# Side-chain replacements in a minibinder for a Rhodococcus monooxygenase

The target is an antibiotic biosynthesis monooxygenase from Rhodococcus. Its site is largely helical and mixes prolines, alanines and aromatic residues with polar and charged ones.

Target sequence: MSDLHVVATVQAKPGSEEMVRDGFPPLEVATRKEEGCVSYQIFESTTAVRTFVVLEVFESQEAFDAHLQTPHFQAWMNTFGEHLTGAPVVHILKALP

Starting 63-residue binder: MSKEETIEEMIEVLIETRRERLEDFLEKLRNGDIEGAEEALERFIQADKAINEFIRNALEYLQ

Predicted structure:
């Protein structure tokens, strides 16, 4: 079956960019241990200020939904989400033919 | 893998970041880079804050 591709974009509040940046390595370690996570890569934009982009691949929609319910994701969001300008912008993707 | 073990690993990664920032501070101080040392110290303080904030939000998963 086809993997599920996801792109999530977040922007840190002014002054919080390092706090948000520091939150991603632990999230990456935890997320990559999820059974349904195929890959999880985090990038900082070189053109948009205080902006981070996560390229995510999960085995299924169910695996992505489970990711959002993990204690490590919830603890992460409760901690680092307060340093974001808003909710992550999430795109769930399929490849163009 | 248990929820507690996963959250504990996240804490250890945050602690490693703080340790790296302290080492950077000490290196810059040793090299006489006072402005760089000041910046590194602020980065160490932010790393420590991240650890404390994360632990507060993860307490229910560590029991």
């Amino acid at each position: 079956m086809s993997d599920l591709h996801v792109v999530a974009t977040v922007q840190a509040k002014p002054g919080s960019e390092e706090m948000v940046r520091d939150g991603f390595p632990p999230l990456e370690v935890a997320t990559r241990k999820e059974e349904g996570c195929v890959s999880y890569q985090i990038f900082e934009s070189t053109t948009a200020v205080r902006t981070f982009v996560v390229l995510e691949v999960f085995e299924s929609q169910e695996a992505f939904d489970a990711h959002l319910q993990t204690p490590h994701f919830q603890a992460w969001m409760n901690t680092f989400g307060e340093h974001l300008t808003g909710a992550p912008v999430v795109h769930i993707l399929k490849a163009l033919p | 893998m248990s929820k507690e073990e996963t959250i504990e690993e996240m804490i250890e990664v945050l602690i490693e970041t703080r340790r790296e920032r302290l080492e950077d501070f000490l290196e810059k101080l040793r090299n006489g880079d006072i402005e760089g040392a000041e910046e590194a110290l602020e980065r160490f303080i932010q790393a420590d804050k991240a650890i404390n904030e994360f632990i507060r939000n993860a307490l229910e998963y560590l029991q």

Two stretches of the target form the site, Glu18 to Lys33 and roughly Thr70 to Phe80, and the binder lays two helices against them. All structures and outcomes here are computed predictions, with no affinity measurements behind them. Each step makes replacements in the incumbent, the best binder so far.

## Step 1

With arginine in place of Lys3 and alanine in place of Asn57, the predicted binding outlook is negative. Arg3 rests on target Pro71 as lysine did. Ala57 still meets target Asn78 and Thr79 but lacks the amide for the hydrogen bond to Thr79, a plausible source of the decline.

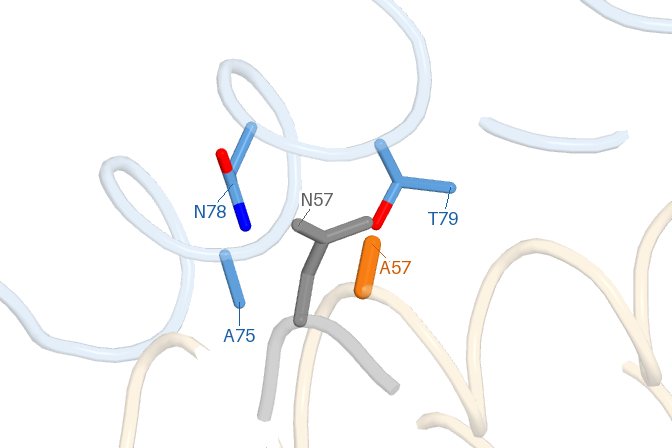
Alanine in place of Asn57 near target Ala75, Asn78 and Thr79, with the old side chain gray, the new orange and the target blue. In every panel, a dashed line is a polar contact in that particular model; some don't hold up in repeat predictions, and the text doesn't count them.

## Step 2

The binder receives tryptophan in place of Thr6 and serine in place of Met10. The predicted outcome is a large decline. Both original residues lie against target Ala30 and His72, and Met10 also reaches target Pro26 and Trp76. The variant cannot be placed reliably, so crowding by tryptophan and lost nonpolar surface at serine remain conjectures.

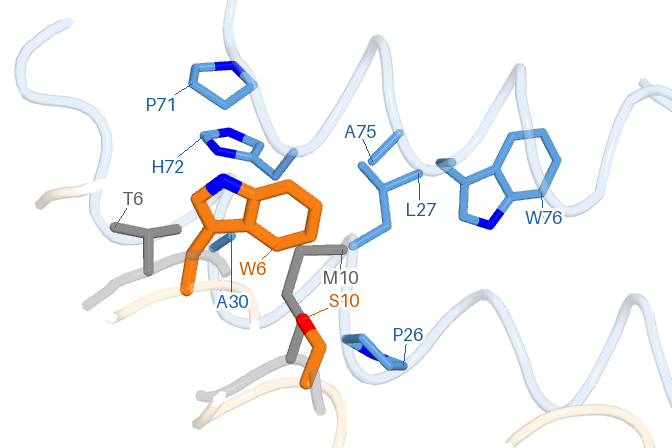
Tryptophan in place of Thr6 and serine in place of Met10, with target Pro26, Ala30, His72 and Trp76.

## Step 3

Methionine in place of Ile7, isoleucine in place of Met10 and methionine in place of Tyr61 leave the modelled hold far looser. Met7 extends its contact from target Pro71 to His72 and Ala75. However, Ile10 falls short of target Trp76, Met61 loses the hydrogen bond to target Gln74, and binder Arg21 loses its salt bridge to target Glu18. These losses may outweigh the added packing.

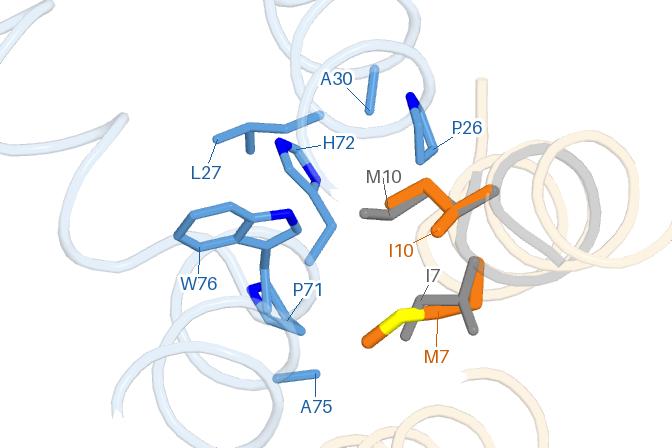
Isoleucine in place of Met10 and methionine in place of Ile7, with target Pro26, Pro71, His72 and Trp76.

## Step 4

Should the binder carry isoleucine in place of Met10 and alanine in place of Phe54, its affinity is expected to fall sharply. In the incumbent, the Phe54 ring covers target Ala75, Trp76 and Thr79. No dependable pose emerges, but shortening both side chains plausibly removes packing around target Trp76 from both binder helices.

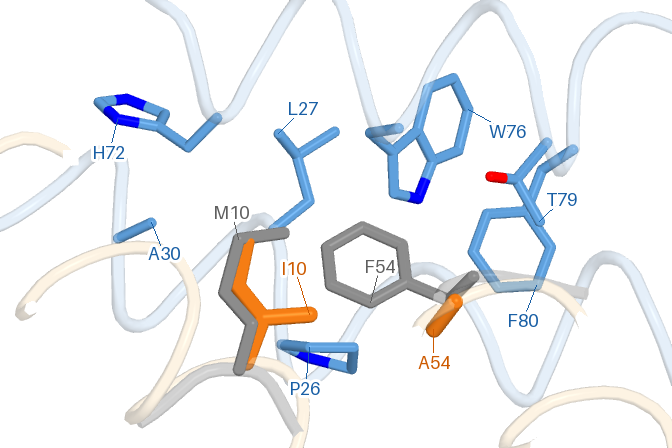
Isoleucine in place of Met10 and alanine in place of Phe54, overlaid on the earlier pose near target His72, Trp76 and Thr79.

## Step 5

The variant with methionine in place of Val13 and lysine in place of Glu60 shows a predicted gain in affinity and becomes the incumbent. Met13 keeps valine's contacts with target Pro25 and Pro26 and extends to Val29, as suits a longer, flexible nonpolar chain. Binder position 60 has no lasting target contact either way, so methionine is the likelier contributor, although the replacements are not tested separately.

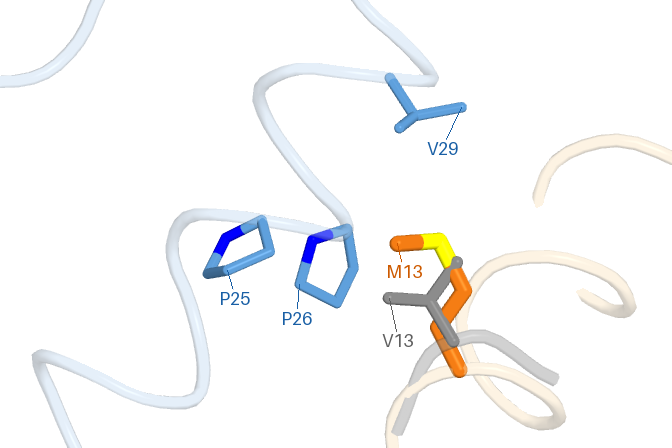
Methionine in place of Val13, with target Pro25, Pro26 and Val29.

## Step 6

With glutamate in place of Met13, glutamine in place of Glu53 and leucine in place of Ala58, the predicted outlook is strongly negative. Previously, Glu53 hydrogen-bonds to target His83 and Ala58 only grazes target Ala75. The new pose is uncertain, but a charge against the target's nonpolar Pro25, Pro26 and Val29 is probably costly.

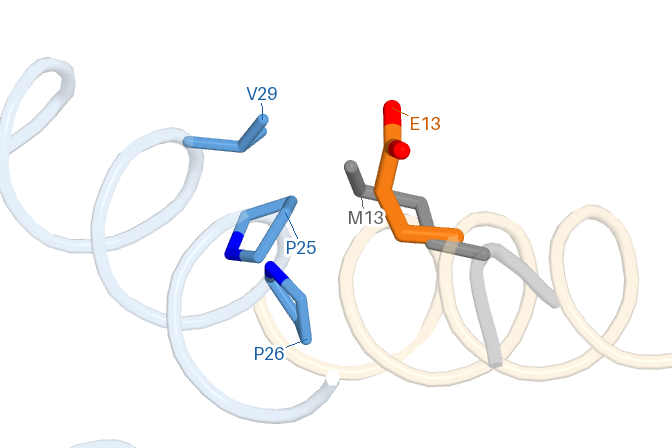
Glutamate in place of Met13, with target Pro25, Pro26 and Val29.

## Step 7

The binder takes glutamate in place of Lys3 and histidine in place of Arg21. The computed outcome is a steep decline. The pose shifts, and neither new residue engages the target steadily, so the packing on target Pro71 and the salt bridge to target Asp22 disappear. Histidine, shorter and mostly uncharged, seems a poor substitute for arginine opposite an acid.

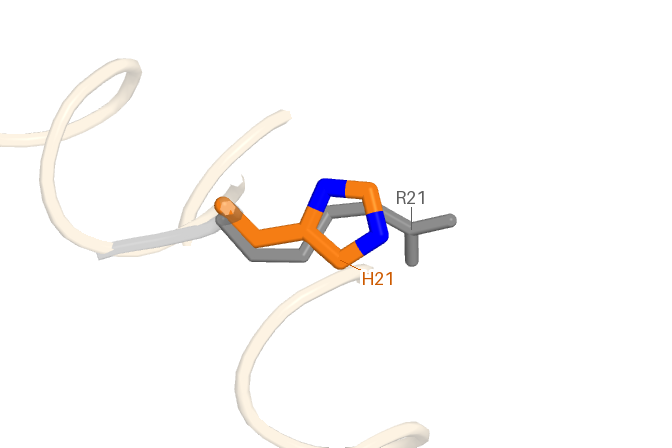
Histidine in place of Arg21, with the old binder overlaid on the new pose and no target residue near enough to draw.

## Step 8

Isoleucine in place of both Glu8 and Met13, with phenylalanine in place of Tyr61, leaves the predicted hold about as it was, and the incumbent stays. Binder position 8 makes no steady contact, while Ile13 keeps target Pro26 and Val29 but loses Pro25. Phe61, lacking a hydroxyl, trades the hydrogen bond to target Gln74 for packing against Gln74 and Asn78, which suggests that this bond is dispensable.

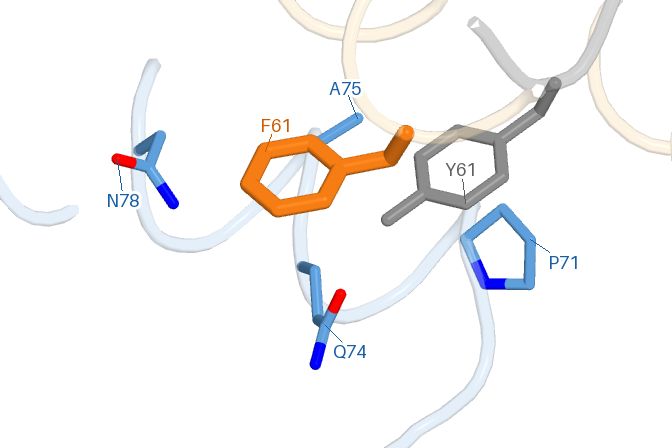
Phenylalanine in place of Tyr61 near target Pro71, Gln74, Ala75 and Asn78, with the old binder overlaid on the new pose.

## Step 9

Should the binder carry isoleucine in place of Met10, leucine in place of Met13 and asparagine in place of Leu14, its predicted affinity drops greatly. All three original side chains gather around target Pro26. No trustworthy pose is found, but reshaping this nonpolar cluster and adding a polar amide may spoil its fit around the proline ring.

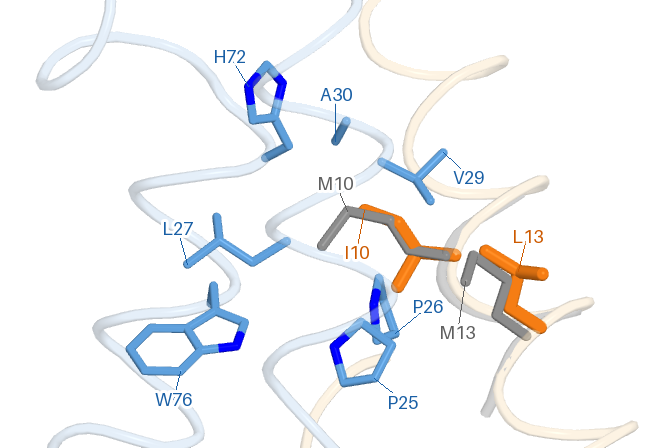
Isoleucine in place of Met10 and leucine in place of Met13, overlaid on the earlier pose near target Pro26, Val29 and Ala30.

## Step 10

The variant with glutamate in place of Lys3, serine in place of Glu53 and alanine in place of Tyr61 gains predicted affinity and becomes the incumbent. Glu3 retains contact with target Pro71 and adds hydrogen bonds to the backbone and side chain of target His72. Ser53 gives up the bond to target His83 and only brushes Thr79. Ala61 keeps just target Pro71, which binder Ile7 and Leu62 now also meet.

The new hydrogen bonds offer an explanation, since carboxylates suit the exposed backbone amides near the start of a helix. Yet Glu3 makes no such bonds in step 7, so any benefit appears to depend on the rest of the design.

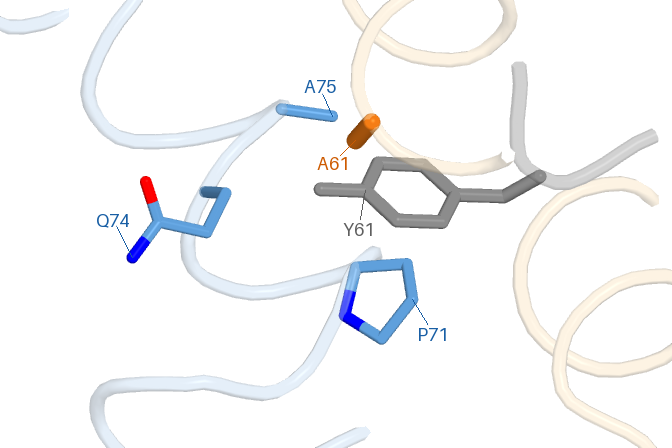
Alanine in place of Tyr61 near target Pro71, Gln74 and Ala75, with the old binder overlaid on the new pose.

## Step 11

With alanine in place of Glu9 and isoleucine in place of both Met13 and Leu14, the predicted outlook is neutral, and the incumbent is kept. Ala9 forfeits the salt bridge to target Lys33. Ile13 preserves methionine's contacts, and Ile14 reaches target Phe80 as well as Pro26. Either the bridge matters little or new packing compensates.

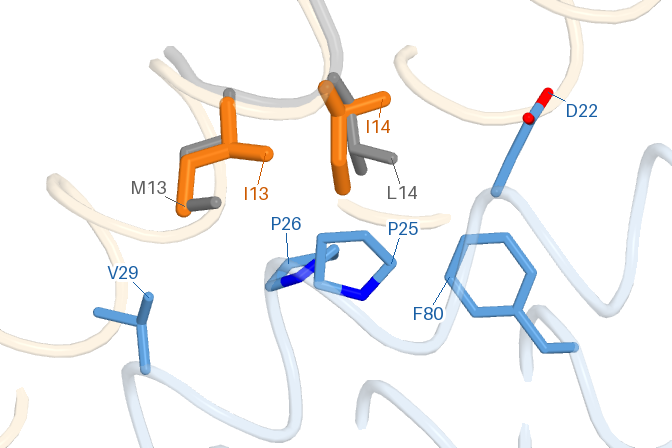
Isoleucine in place of Met13 and Leu14, with target Pro25, Pro26, Val29 and Phe80.

## Step 12

The binder receives tryptophan in place of Met10, valine in place of Met13 and phenylalanine in place of Leu14. Predicted binding declines greatly. Trp10 exchanges target Ala30 and His72 for Phe80, Val13 retains only target Pro26, and Phe14 moves from that proline to target Asp22. The rigid rings seem unable to follow the surface that the aliphatic chains cover.

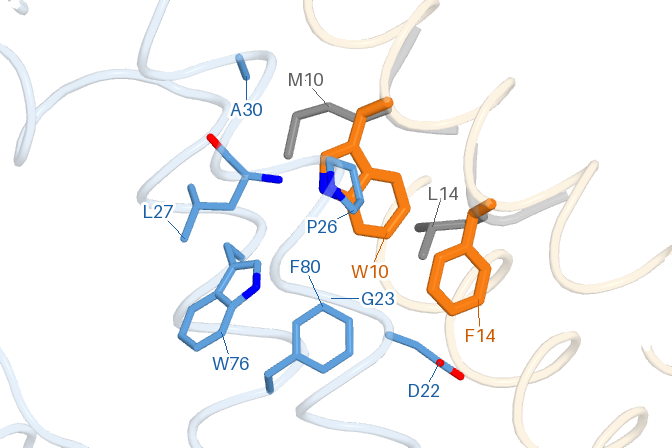
Tryptophan in place of Met10 and phenylalanine in place of Leu14, with target Asp22, Pro26, Ala30 and Phe80.

## Step 13

Valine in place of Glu9 and tryptophan in place of Arg21 leave the modelled hold looser. The salt bridges from Glu9 to target Lys33 and from Arg21 to target Glu18 and Asp22 vanish. The binder adopts a different pose, with Val9 against target Pro71 and Ala75 and Trp21 against target Pro25. Since step 11 tolerates losing Glu9, the missing arginine or the new nonpolar surfaces are likelier causes.

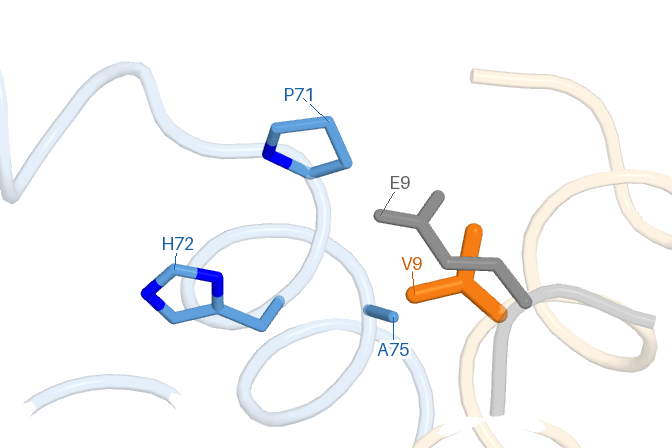
Valine in place of Glu9 near target Pro71, His72 and Ala75, with the old binder overlaid on the new pose.

## Step 14

Should the binder carry phenylalanine in place of Glu3 and leucine in place of Asn57, a large fall in affinity is expected. Phe3 lies along target Thr70, Pro71 and His72, and Leu57 against target Asn78 and Thr79. The hydrogen bonds to target His72 and Thr79 are gone, and nonpolar contact apparently does not make up for them.

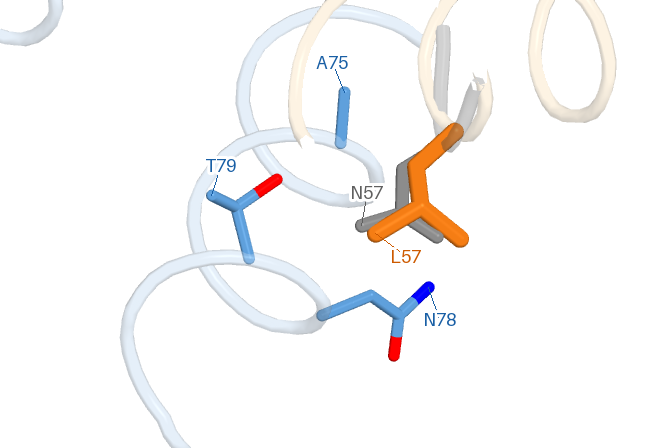
Leucine in place of Asn57, with target Ala75, Asn78 and Thr79.

## Step 15

The variant with lysine in place of both Phe54 and Asn57 shows a large predicted loss in affinity. Its placement is unresolved. Charged chains probably replace neither the ring's packing on target Ala75 and Trp76 nor the amide's bond to target Thr79, and they are costly to withdraw from water.

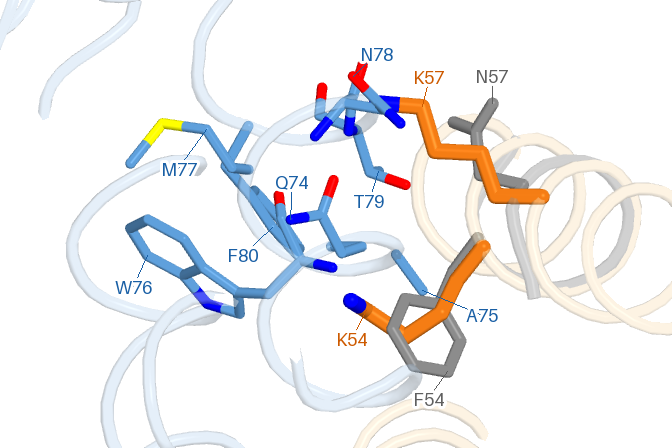
Lysine in place of Phe54 and Asn57, overlaid on the earlier pose near target Ala75, Trp76, Asn78 and Thr79.

## Step 16

With tyrosine in place of Met10 and leucine in place of Asn57, the computed outlook is strongly negative. There is no reliable pose to interpret. Tyrosine may fit poorly where methionine meets target Pro26, Ala30 and His72, and leucine's side chain cannot hydrogen-bond to target Thr79.

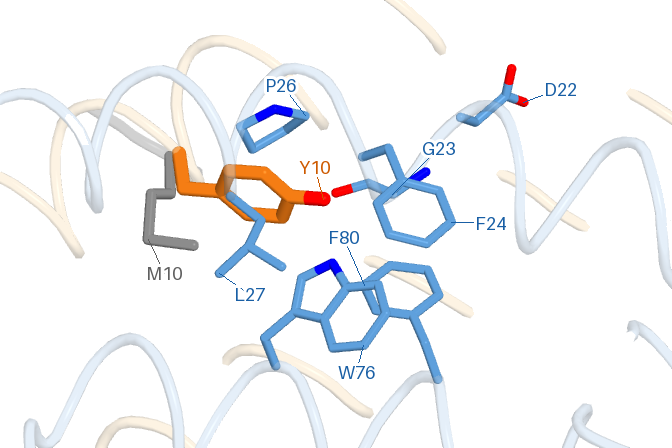
Tyrosine in place of Met10, overlaid on the earlier pose near target Pro26, Trp76 and Phe80.

## Step 17

The binder takes aspartate in place of Glu3, tyrosine in place of Leu14 and isoleucine in place of Phe54. The predicted outcome is a decline. Asp3 keeps the charge but loses the bonds to target His72, perhaps for lack of reach, and Ile54 loses target Trp76. Tyr14 adds a hydrogen bond to the backbone of target Gly23 and contact with Phe80, seemingly too little to compensate.

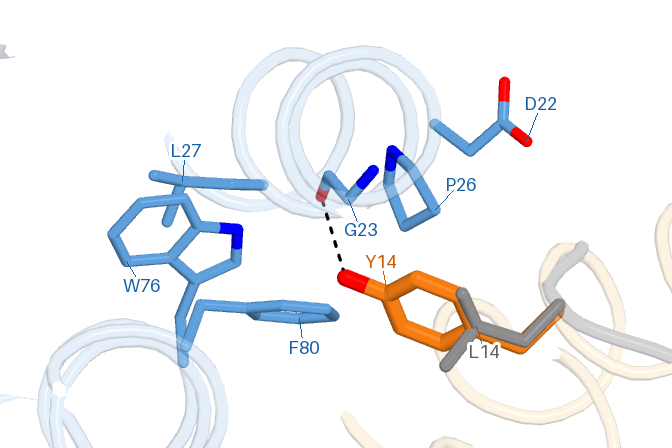
Tyrosine in place of Leu14, with target Gly23, Pro26 and Phe80.

## Step 18

Proline in place of Glu3, alanine in place of Leu14 and phenylalanine in place of Leu62 leave the predicted hold much looser. Pro3 loses its engagement with target Pro71 and His72, and Ala14 no longer reaches target Pro26. Phe62 meets target Pro71 as leucine did, so the two shortened side chains are the likelier causes.

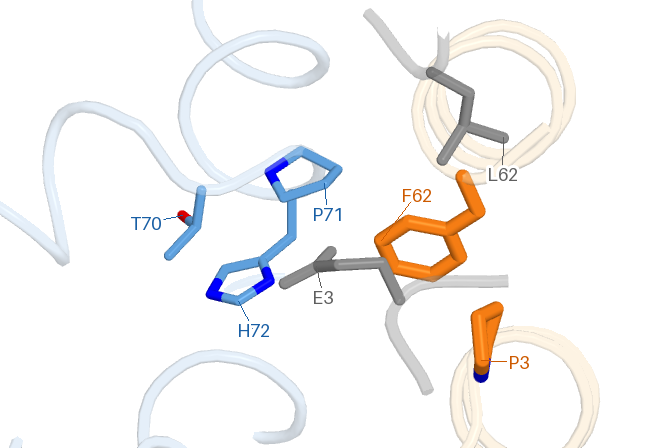
Proline in place of Glu3 and phenylalanine in place of Leu62, with target Thr70, Pro71 and His72.

## The resulting design and the target's preferences

The best design is the incumbent from step 10, which differs from the start by Glu3, Met13, Ser53, Lys60 and Ala61. It is predicted to bind better than the start, and its interface is modelled with confidence.

Final sequence: MSEEETIEEMIEMLIETRRERLEDFLEKLRNGDIEGAEEALERFIQADKAINSFIRNALKALQ

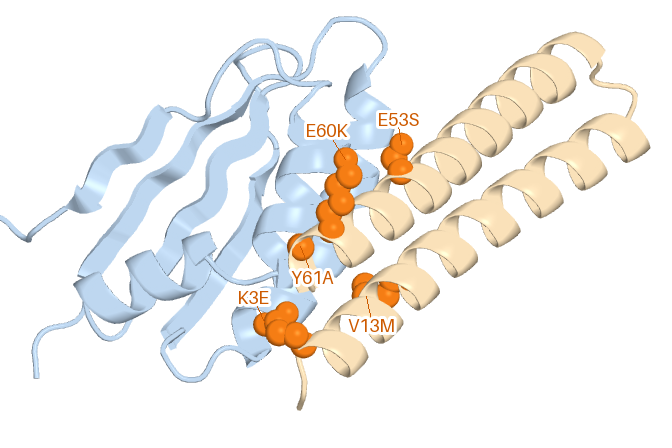
The final complex, with the target pale blue, the binder pale orange and side chains that differ from the start as orange spheres.

Because every step combines replacements, preferences at individual positions are inferences. The predictions favor a nonpolar core, with flexible methionine at binder position 10 against target Pro26, Ala30 and His72, and phenylalanine at 54 over target Ala75, Trp76 and Thr79. Beside them, they favor methionine or isoleucine at 13, reaching target Val29, and leucine or isoleucine at 14, on target Pro26.

Around that core, they favor matched polar partners: glutamate at 3 for target His72, arginine at 21 for target Glu18 and Asp22, and asparagine at 57 for target Thr79. The polar contacts of binder positions 9, 53 and 61 appear more expendable. The predictions discourage small, branched or aromatic replacements at 10, charges at 13 or 54, small, polar or aromatic residues at 14, and exchanging the polar partners at 3, 21 and 57 for nonpolar bulk.